Nanobody variants against competence protein ComK

Target, ComK from Bacillales: MQKNYYVEKKMILMMGEYDHYGKQCARVMAGKSSFLVDRTPLQLLDDTLTYIGFDLRGAMASAKLILGERAWCPIIVNPYLGICLFPNKSPYNADCIWFNPEHIVRTKALRNKTEVELSNGLSIIVDSKLTFFNNRIHKANQLMQISMERGNHPGPILFCLEPKKRHQITKEKTGKYNFSNLADSQKIKESIGSID

Starting nanobody (VHH): QVQLVESGGGLVQPGGSLRLSCAASGRLFSRLTMNWVRQPPGKGLEWVSGIYSGGSLVTYADSVEGRFTIIRDNDKKMVYLQMTSLKTEDTAVYYCAKGSLFGNLDELEYEGQGTQVTVSS

Predicted starting complex, target first:
């Protein structure tokens, strides 16, 4: 069992695996190999991100903002290598599996489940409807695309310099605090969207 | 610590069907990845199929994909292998095992006597 692993481009998928004492390790498939890491899947993701100067909390928060999703967001694990992973269910669920969409060759409906052909030649059957699973792949690719576009065309600070929009998020026309507007991604998107 | 007992084997004609059962003991069964492996006459073990702890992901060896279905019932602590379109090449002793989902025999733990499946005219 490896003590450490950082997500790399050849990683296909990762899941939790419990020993007989109930300790969760990460089972990783990379290329044609499968191995255990003495870290939980979430710890492994955070280790990868912190190694390159980020963290898991930030990656999850930014993905939610960029996609406008509330849960089950894909995350960019390494923006320099272009590695983005998506979960098939809640990241805090013990049965969560993290997929690298770059290693999904084809998906096909199998009744109410999904048959997934992986880049190493293995076919697996996931207990998820095809449309739901493909939507997760699409969201992962969308996140990576948007992030790369914004990174290559850094958003002008100018959106944040408009006096009215730069007023504290707690101040509105009626004078009441607007903490509830922290999830108002429309105002942020309007500022960012003018960079096009 | 999880003990495994296989059953449901028998003699069947080519093209026939058979359902194998694996009864498990232990409180952690629902968290374990479960597998079927088989040993054909005079040959080594070969991996057949795996099922993740929640049943959310299953894997099959190429030789059985489309013909075999792995199922688990965590409440009853059971794993099943539904076999259809059986071939003479499927003749083997079948074992239930805990461990890796991805066919690495070295990571599998099995203890039972197995159950004999014989496919012949």

The site consists of ComK strands and neighbouring loops. In the starting complex, binder residues 56 to 60 run alongside the target segment from Ile124 to Asp127, and binder Tyr52 and Ser53 meet the target loop carrying Asp95. Binder Phe102 rests on a largely nonpolar patch around target Met15 and Met29. Numbering is sequential along each chain and follows no antibody scheme.

All structures here are modelled, so every effect on binding is a prediction rather than a measurement. Each candidate is made from, and compared with, the best design so far, called the working design.

The Y52W variant is predicted to bind the target worse than the starting design. Binder Tyr52 lies against target Met15, Gly16, Asp95 and Ile97 and hydrogen-bonds to the Gly16 backbone. The tryptophan cannot be placed reliably, and its larger ring may not fit this space.

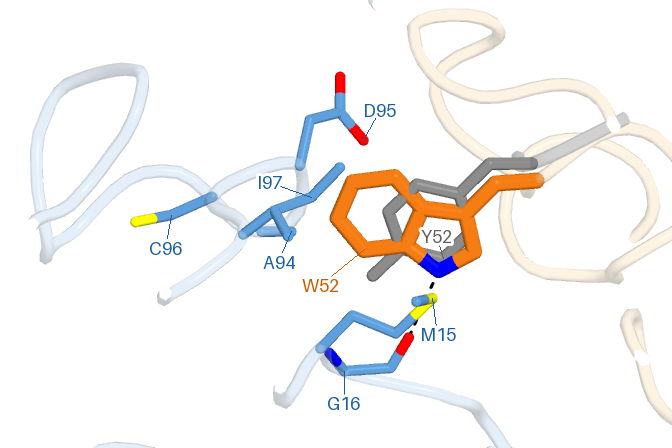
Y52W beside target Met15, Gly16, Asp95 and Ile97, with the old side chain in gray, the new one in orange and target residues in blue. The close-ups each come from a single predicted structure, whose polar contacts are dashed; a bond that most other predictions lack is treated as absent in the text.

With S100Y applied, binding is expected to be reduced. Binder Ser100 only grazes target Glu17, Arg27 and Ser34, and the tyrosine has no dependable modelled position. An aromatic ring may be too bulky for this polar spot.

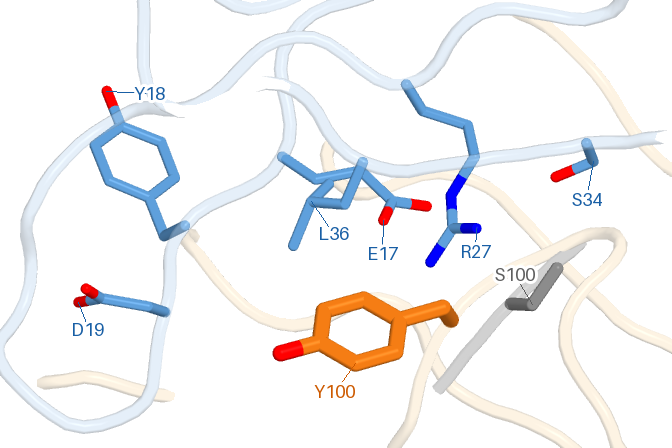
S100Y near target Glu17, Arg27 and Ser34.

Our model estimates that S56F diminishes binding. Binder Ser56 forms a backbone-to-backbone hydrogen bond with target Asp127. Phenylalanine could in principle keep that bond, but its placement is uncertain, and a large nonpolar group probably suits the charged surroundings poorly.

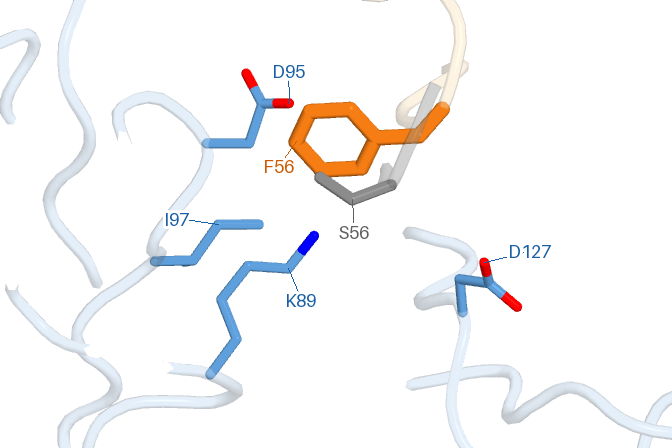
S56F among target Lys89, Asp95, Ile97 and Asp127.

Against the target, the V58L form is predicted to perform better than the working design. Binder Leu58 keeps the valine's backbone hydrogen bond and packing with target Ile125 and also reaches target Lys113. The longer side chain plausibly covers more of the strand surface, although binder Phe102 loses contact with target Arg27. V58L is carried forward.

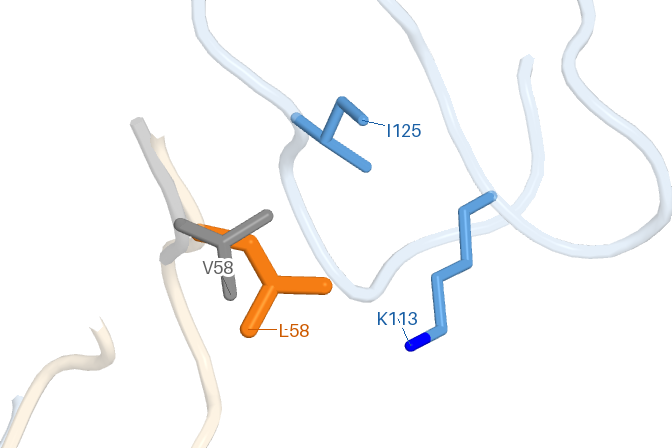
V58L with target Lys113 and Ile125.

The S53D variant is computed to bind worse. In the working design, binder Ser53 makes only marginal contact with target Asp95. No reliable arrangement emerges for the aspartate, but repulsion between neighbouring carboxylates is a reasonable explanation.

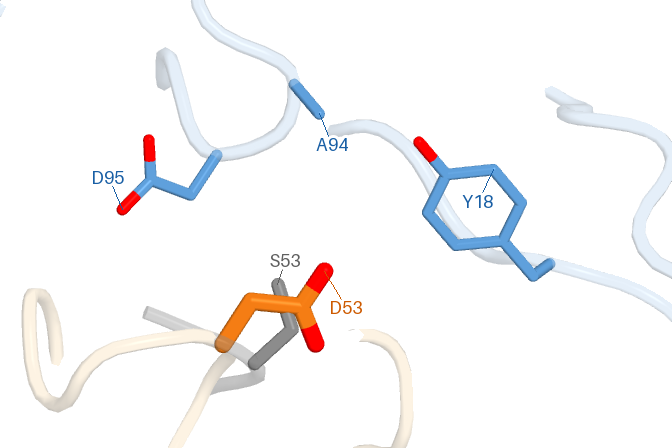
S53D next to target Tyr18, Ala94 and Asp95.

With E107I in place, predicted binding is reduced. Binder Glu107, which forms a salt bridge with target Arg27 in the starting complex, only brushes it in the working design. The isoleucine's position is unresolved, and the cost may come from losing a longer-range charge attraction.

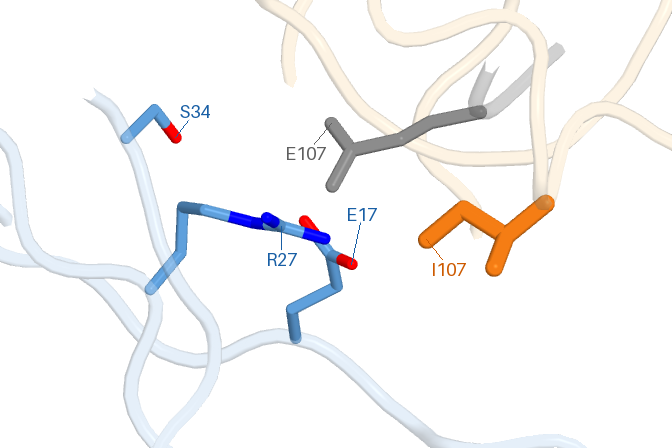
E107I with target Glu17, Arg27 and Ser34.

Our model estimates that L101G greatly diminishes binding. Binder Leu101 touches target Met15 at the start but has no persistent target contact by this stage, and the glycine variant gives no trustworthy geometry. The contacts do not explain so large an effect, though glycine may make the loop bearing binder Phe102 too flexible.

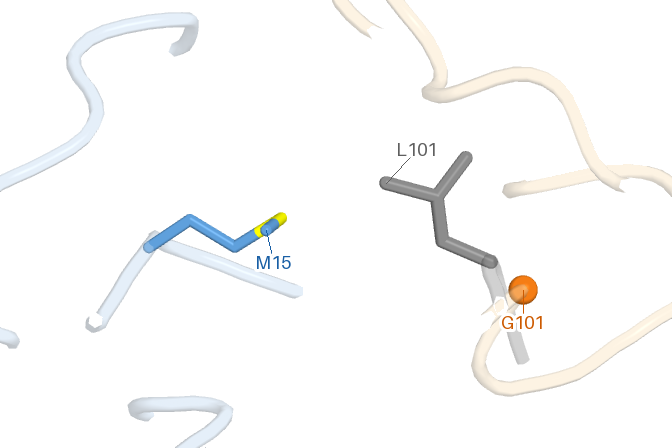
L101G near target Met15.

Tried again, now alongside Leu58, the Y52W form is predicted to perform worse than the working design. Binder Tyr52 still has its packing and its hydrogen bond to the target Gly16 backbone, while tryptophan again finds no settled placement. The edit at binder position 58 evidently does not help this site accept a larger ring.

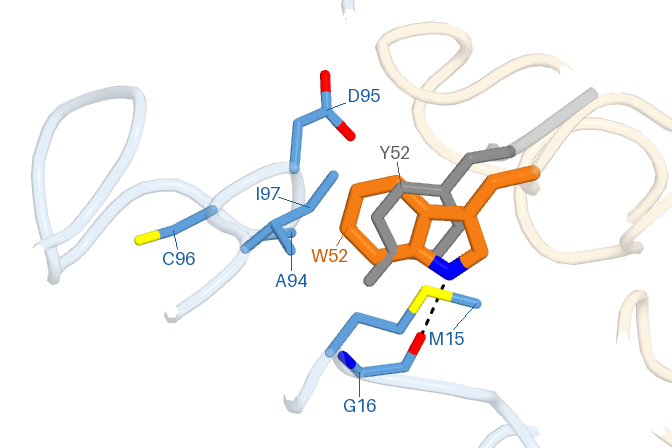
Y52W among target Met15, Gly16, Asp95 and Ile97.

The Y52N variant is predicted to bind the target better. Binder Asn52 gives up the tyrosine's packing and its bond to target Gly16, and instead hydrogen-bonds to target Asp95. The backbone of binder Gly54 gains a bond to the same residue. A compact polar side chain may let this binder loop settle around the carboxylate, outweighing the lost aromatic contact. Y52N joins V58L in the working design.

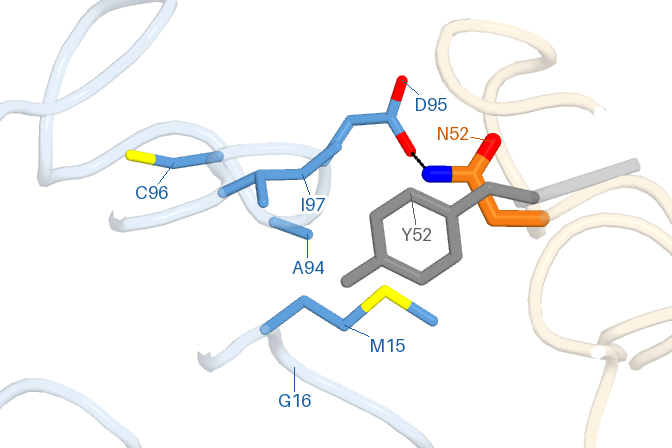
Y52N beside target Met15, Gly16, Asp95 and Ile97.

With F102L applied, binding is expected to weaken. Binder Phe102 contacts target Met15, Arg27, Met29 and Ser34, whereas leucine retains only Met29. Hydrophobicity alone seems insufficient here, since the broad, flat ring spans a patch that leucine does not.

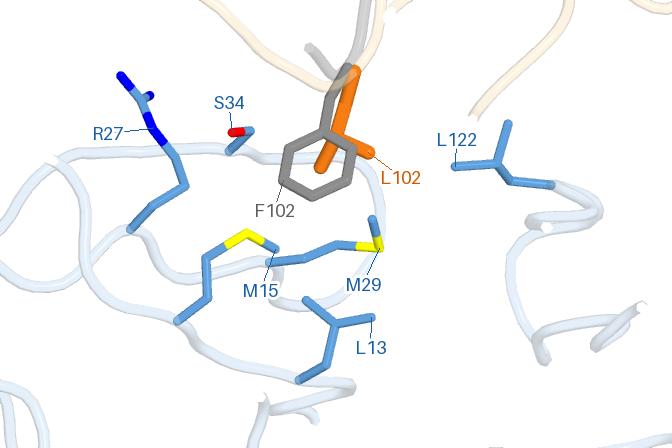
F102L with target Met15, Arg27, Met29 and Ser34.

Our model estimates that R31W sharply diminishes binding. Binder Arg31 lies against target Tyr18 and hydrogen-bonds to the backbone of target Gly22. Tryptophan cannot be positioned with confidence, and its rigid ring probably cannot reproduce arginine's combination of flexible reach and a polar tip.

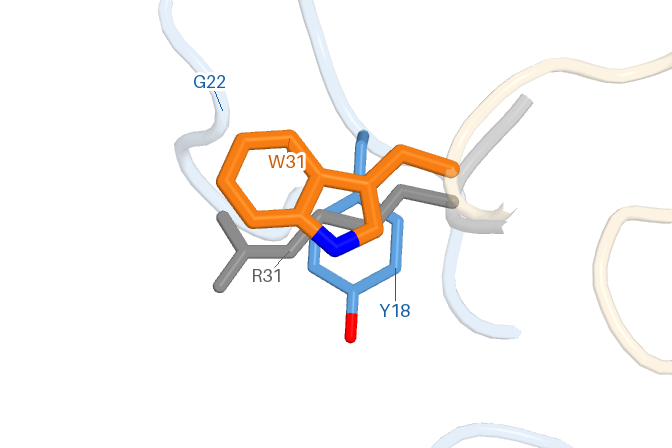
R31W next to target Tyr18 and Gly22.

Against the target, the S53F form is predicted to perform far better than the working design. Where binder Ser53 scarcely reaches target Asp95, the phenylalanine packs against target Tyr18, Ala94 and Asp95. The backbone bond to Asp95 shifts from binder Gly54 to Gly55, binder Ser56 gains a hydrogen bond to target Lys89, and binder Phe102 gains contact with target Leu122. The ring appears to cover unused surface and help seat its neighbours. S53F is carried forward with Y52N and V58L.

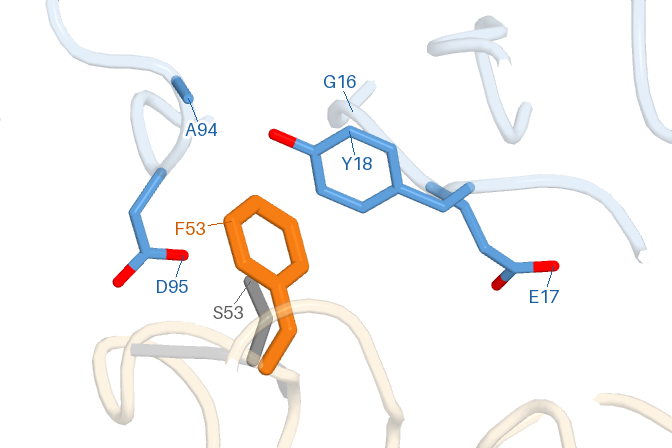
S53F beside target Tyr18, Ala94 and Asp95.

The S100N variant is computed to bind about as well as the working design. Binder Ser100 now hydrogen-bonds to target Glu17 and Arg27, and asparagine replaces those bonds with packing against Arg27. The exchange appears roughly even, and serine is retained.

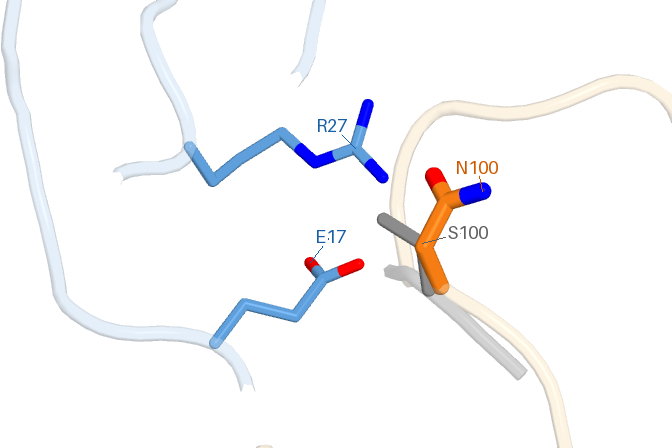
S100N with target Glu17 and Arg27.

With S100D applied, predicted binding is greatly reduced. Binder Asp100 packs against target Arg27 and forms a salt bridge with it, but the serine's hydrogen bonds disappear, as does the bond from binder Ser56 to the target Asp95 backbone. Because the similarly sized asparagine is tolerated, the likely problem is negative charge near target Glu17.

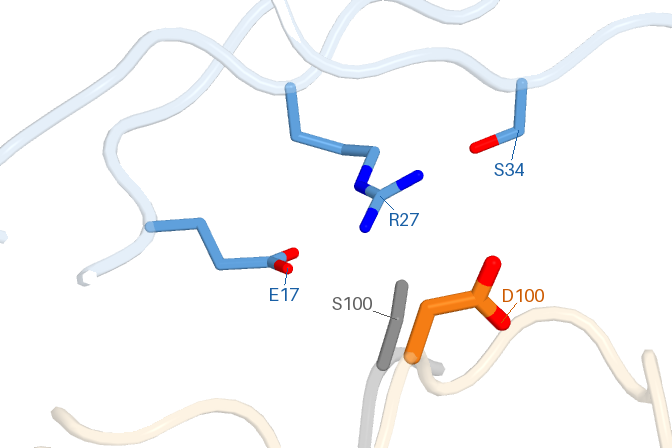
S100D near target Glu17, Arg27 and Ser34.

Our model estimates that G54S diminishes binding. Binder Gly54 hardly contacts target Asp95, while serine packs against it and hydrogen-bonds to it. However, binder Asn52 and Gly55 lose their bonds to Asp95, and binder Ser56 loses its bond to target Lys89. Glycine probably permits a turn shape on which this wider network depends.

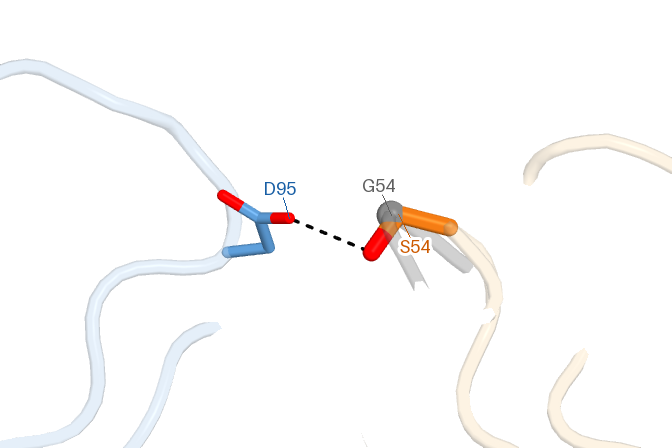
G54S beside target Asp95.

Against the target, the F102Y form is predicted to perform far worse than the working design. Both rings contact target Met15 and Met29, but tyrosine exchanges target Leu122 for Ser34. A hydroxyl is costly to bury among nonpolar side chains and may shift the ring toward the polar edge of the patch.

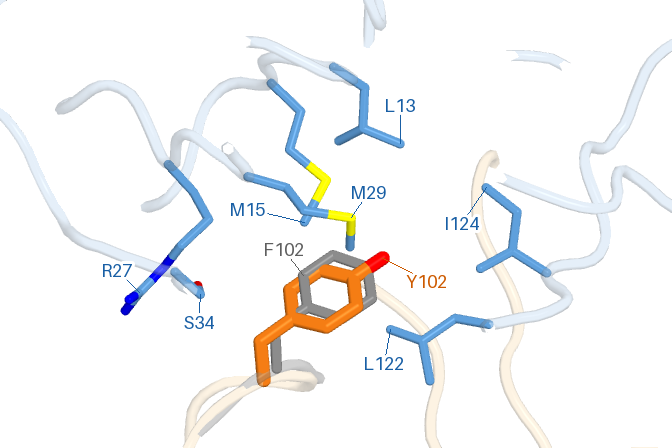
F102Y among target Met15, Met29, Ser34 and Leu122.

The S56D variant is expected to bind worse. Binder Ser56 hydrogen-bonds to target Lys89 and Asp95 and rests against target Ile97. Aspartate keeps the backbone bond to target Asp127, bonds to target Asn88 and forms a salt bridge with Lys89, but it brings a like charge close to Asp95. Binder Asn52 and Gly55 also lose their bonds to Asp95, suggesting that repulsion costs more than the salt bridge returns.

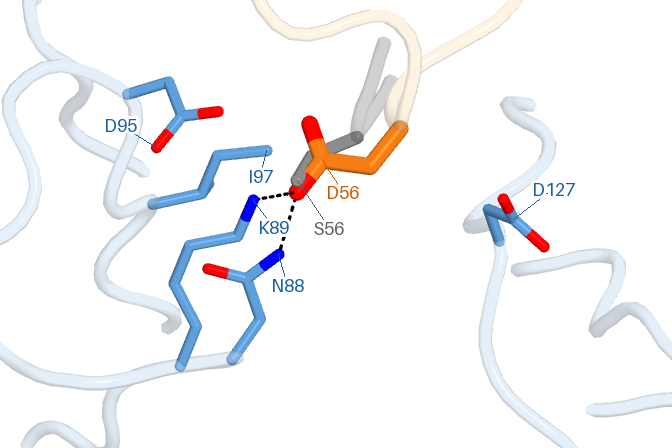
S56D with target Asn88, Lys89, Asp95 and Asp127.

The best design in the series is Y52N/S53F/V58L. It is predicted to bind far better than the starting nanobody, and its interface is modelled with confidence.

Final sequence: QVQLVESGGGLVQPGGSLRLSCAASGRLFSRLTMNWVRQPPGKGLEWVSGINFGGSLLTYADSVEGRFTIIRDNDKKMVYLQMTSLKTEDTAVYYCAKGSLFGNLDELEYEGQGTQVTVSS

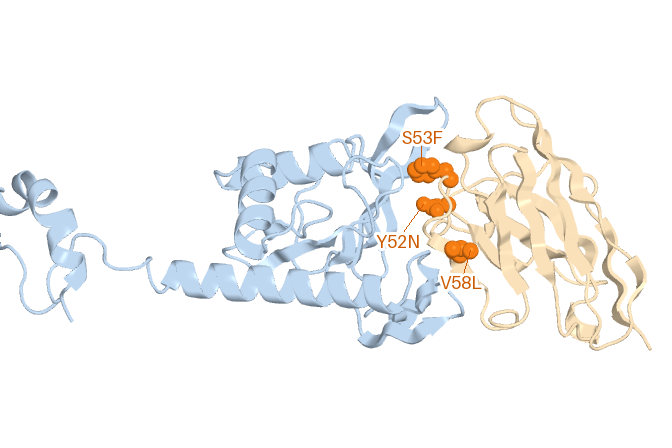
The whole final complex, with the target in pale blue, the binder in pale orange and the Y52N/S53F/V58L side chains as orange spheres.

The predictions favor a binder that surrounds target Asp95 with uncharged hydrogen-bonding groups, supplied by Asn52, Ser56 and the Gly55 backbone, with glycine kept at position 54. Beside this network, binder position 53 benefits from a phenyl ring against target Tyr18 and Ala94. Binder residues 57 to 60 cover target Ile124 and Ile125, with leucine preferred to valine at 58. Elsewhere on the binder, the favored residues are phenylalanine at 102 for the methionine patch, arginine at 31 for target Tyr18 and Gly22, and a small, neutral, polar side chain at 100. Binder Leu101 and Glu107 are also worth keeping despite their limited direct contact.

The predictions disfavor aspartate at binder positions 53, 56 and 100, all near target carboxylates, even where it gains a salt bridge. They also argue against tryptophan at 31 or 52, aromatic bulk at 56 or 100, and either leucine or tyrosine in place of Phe102.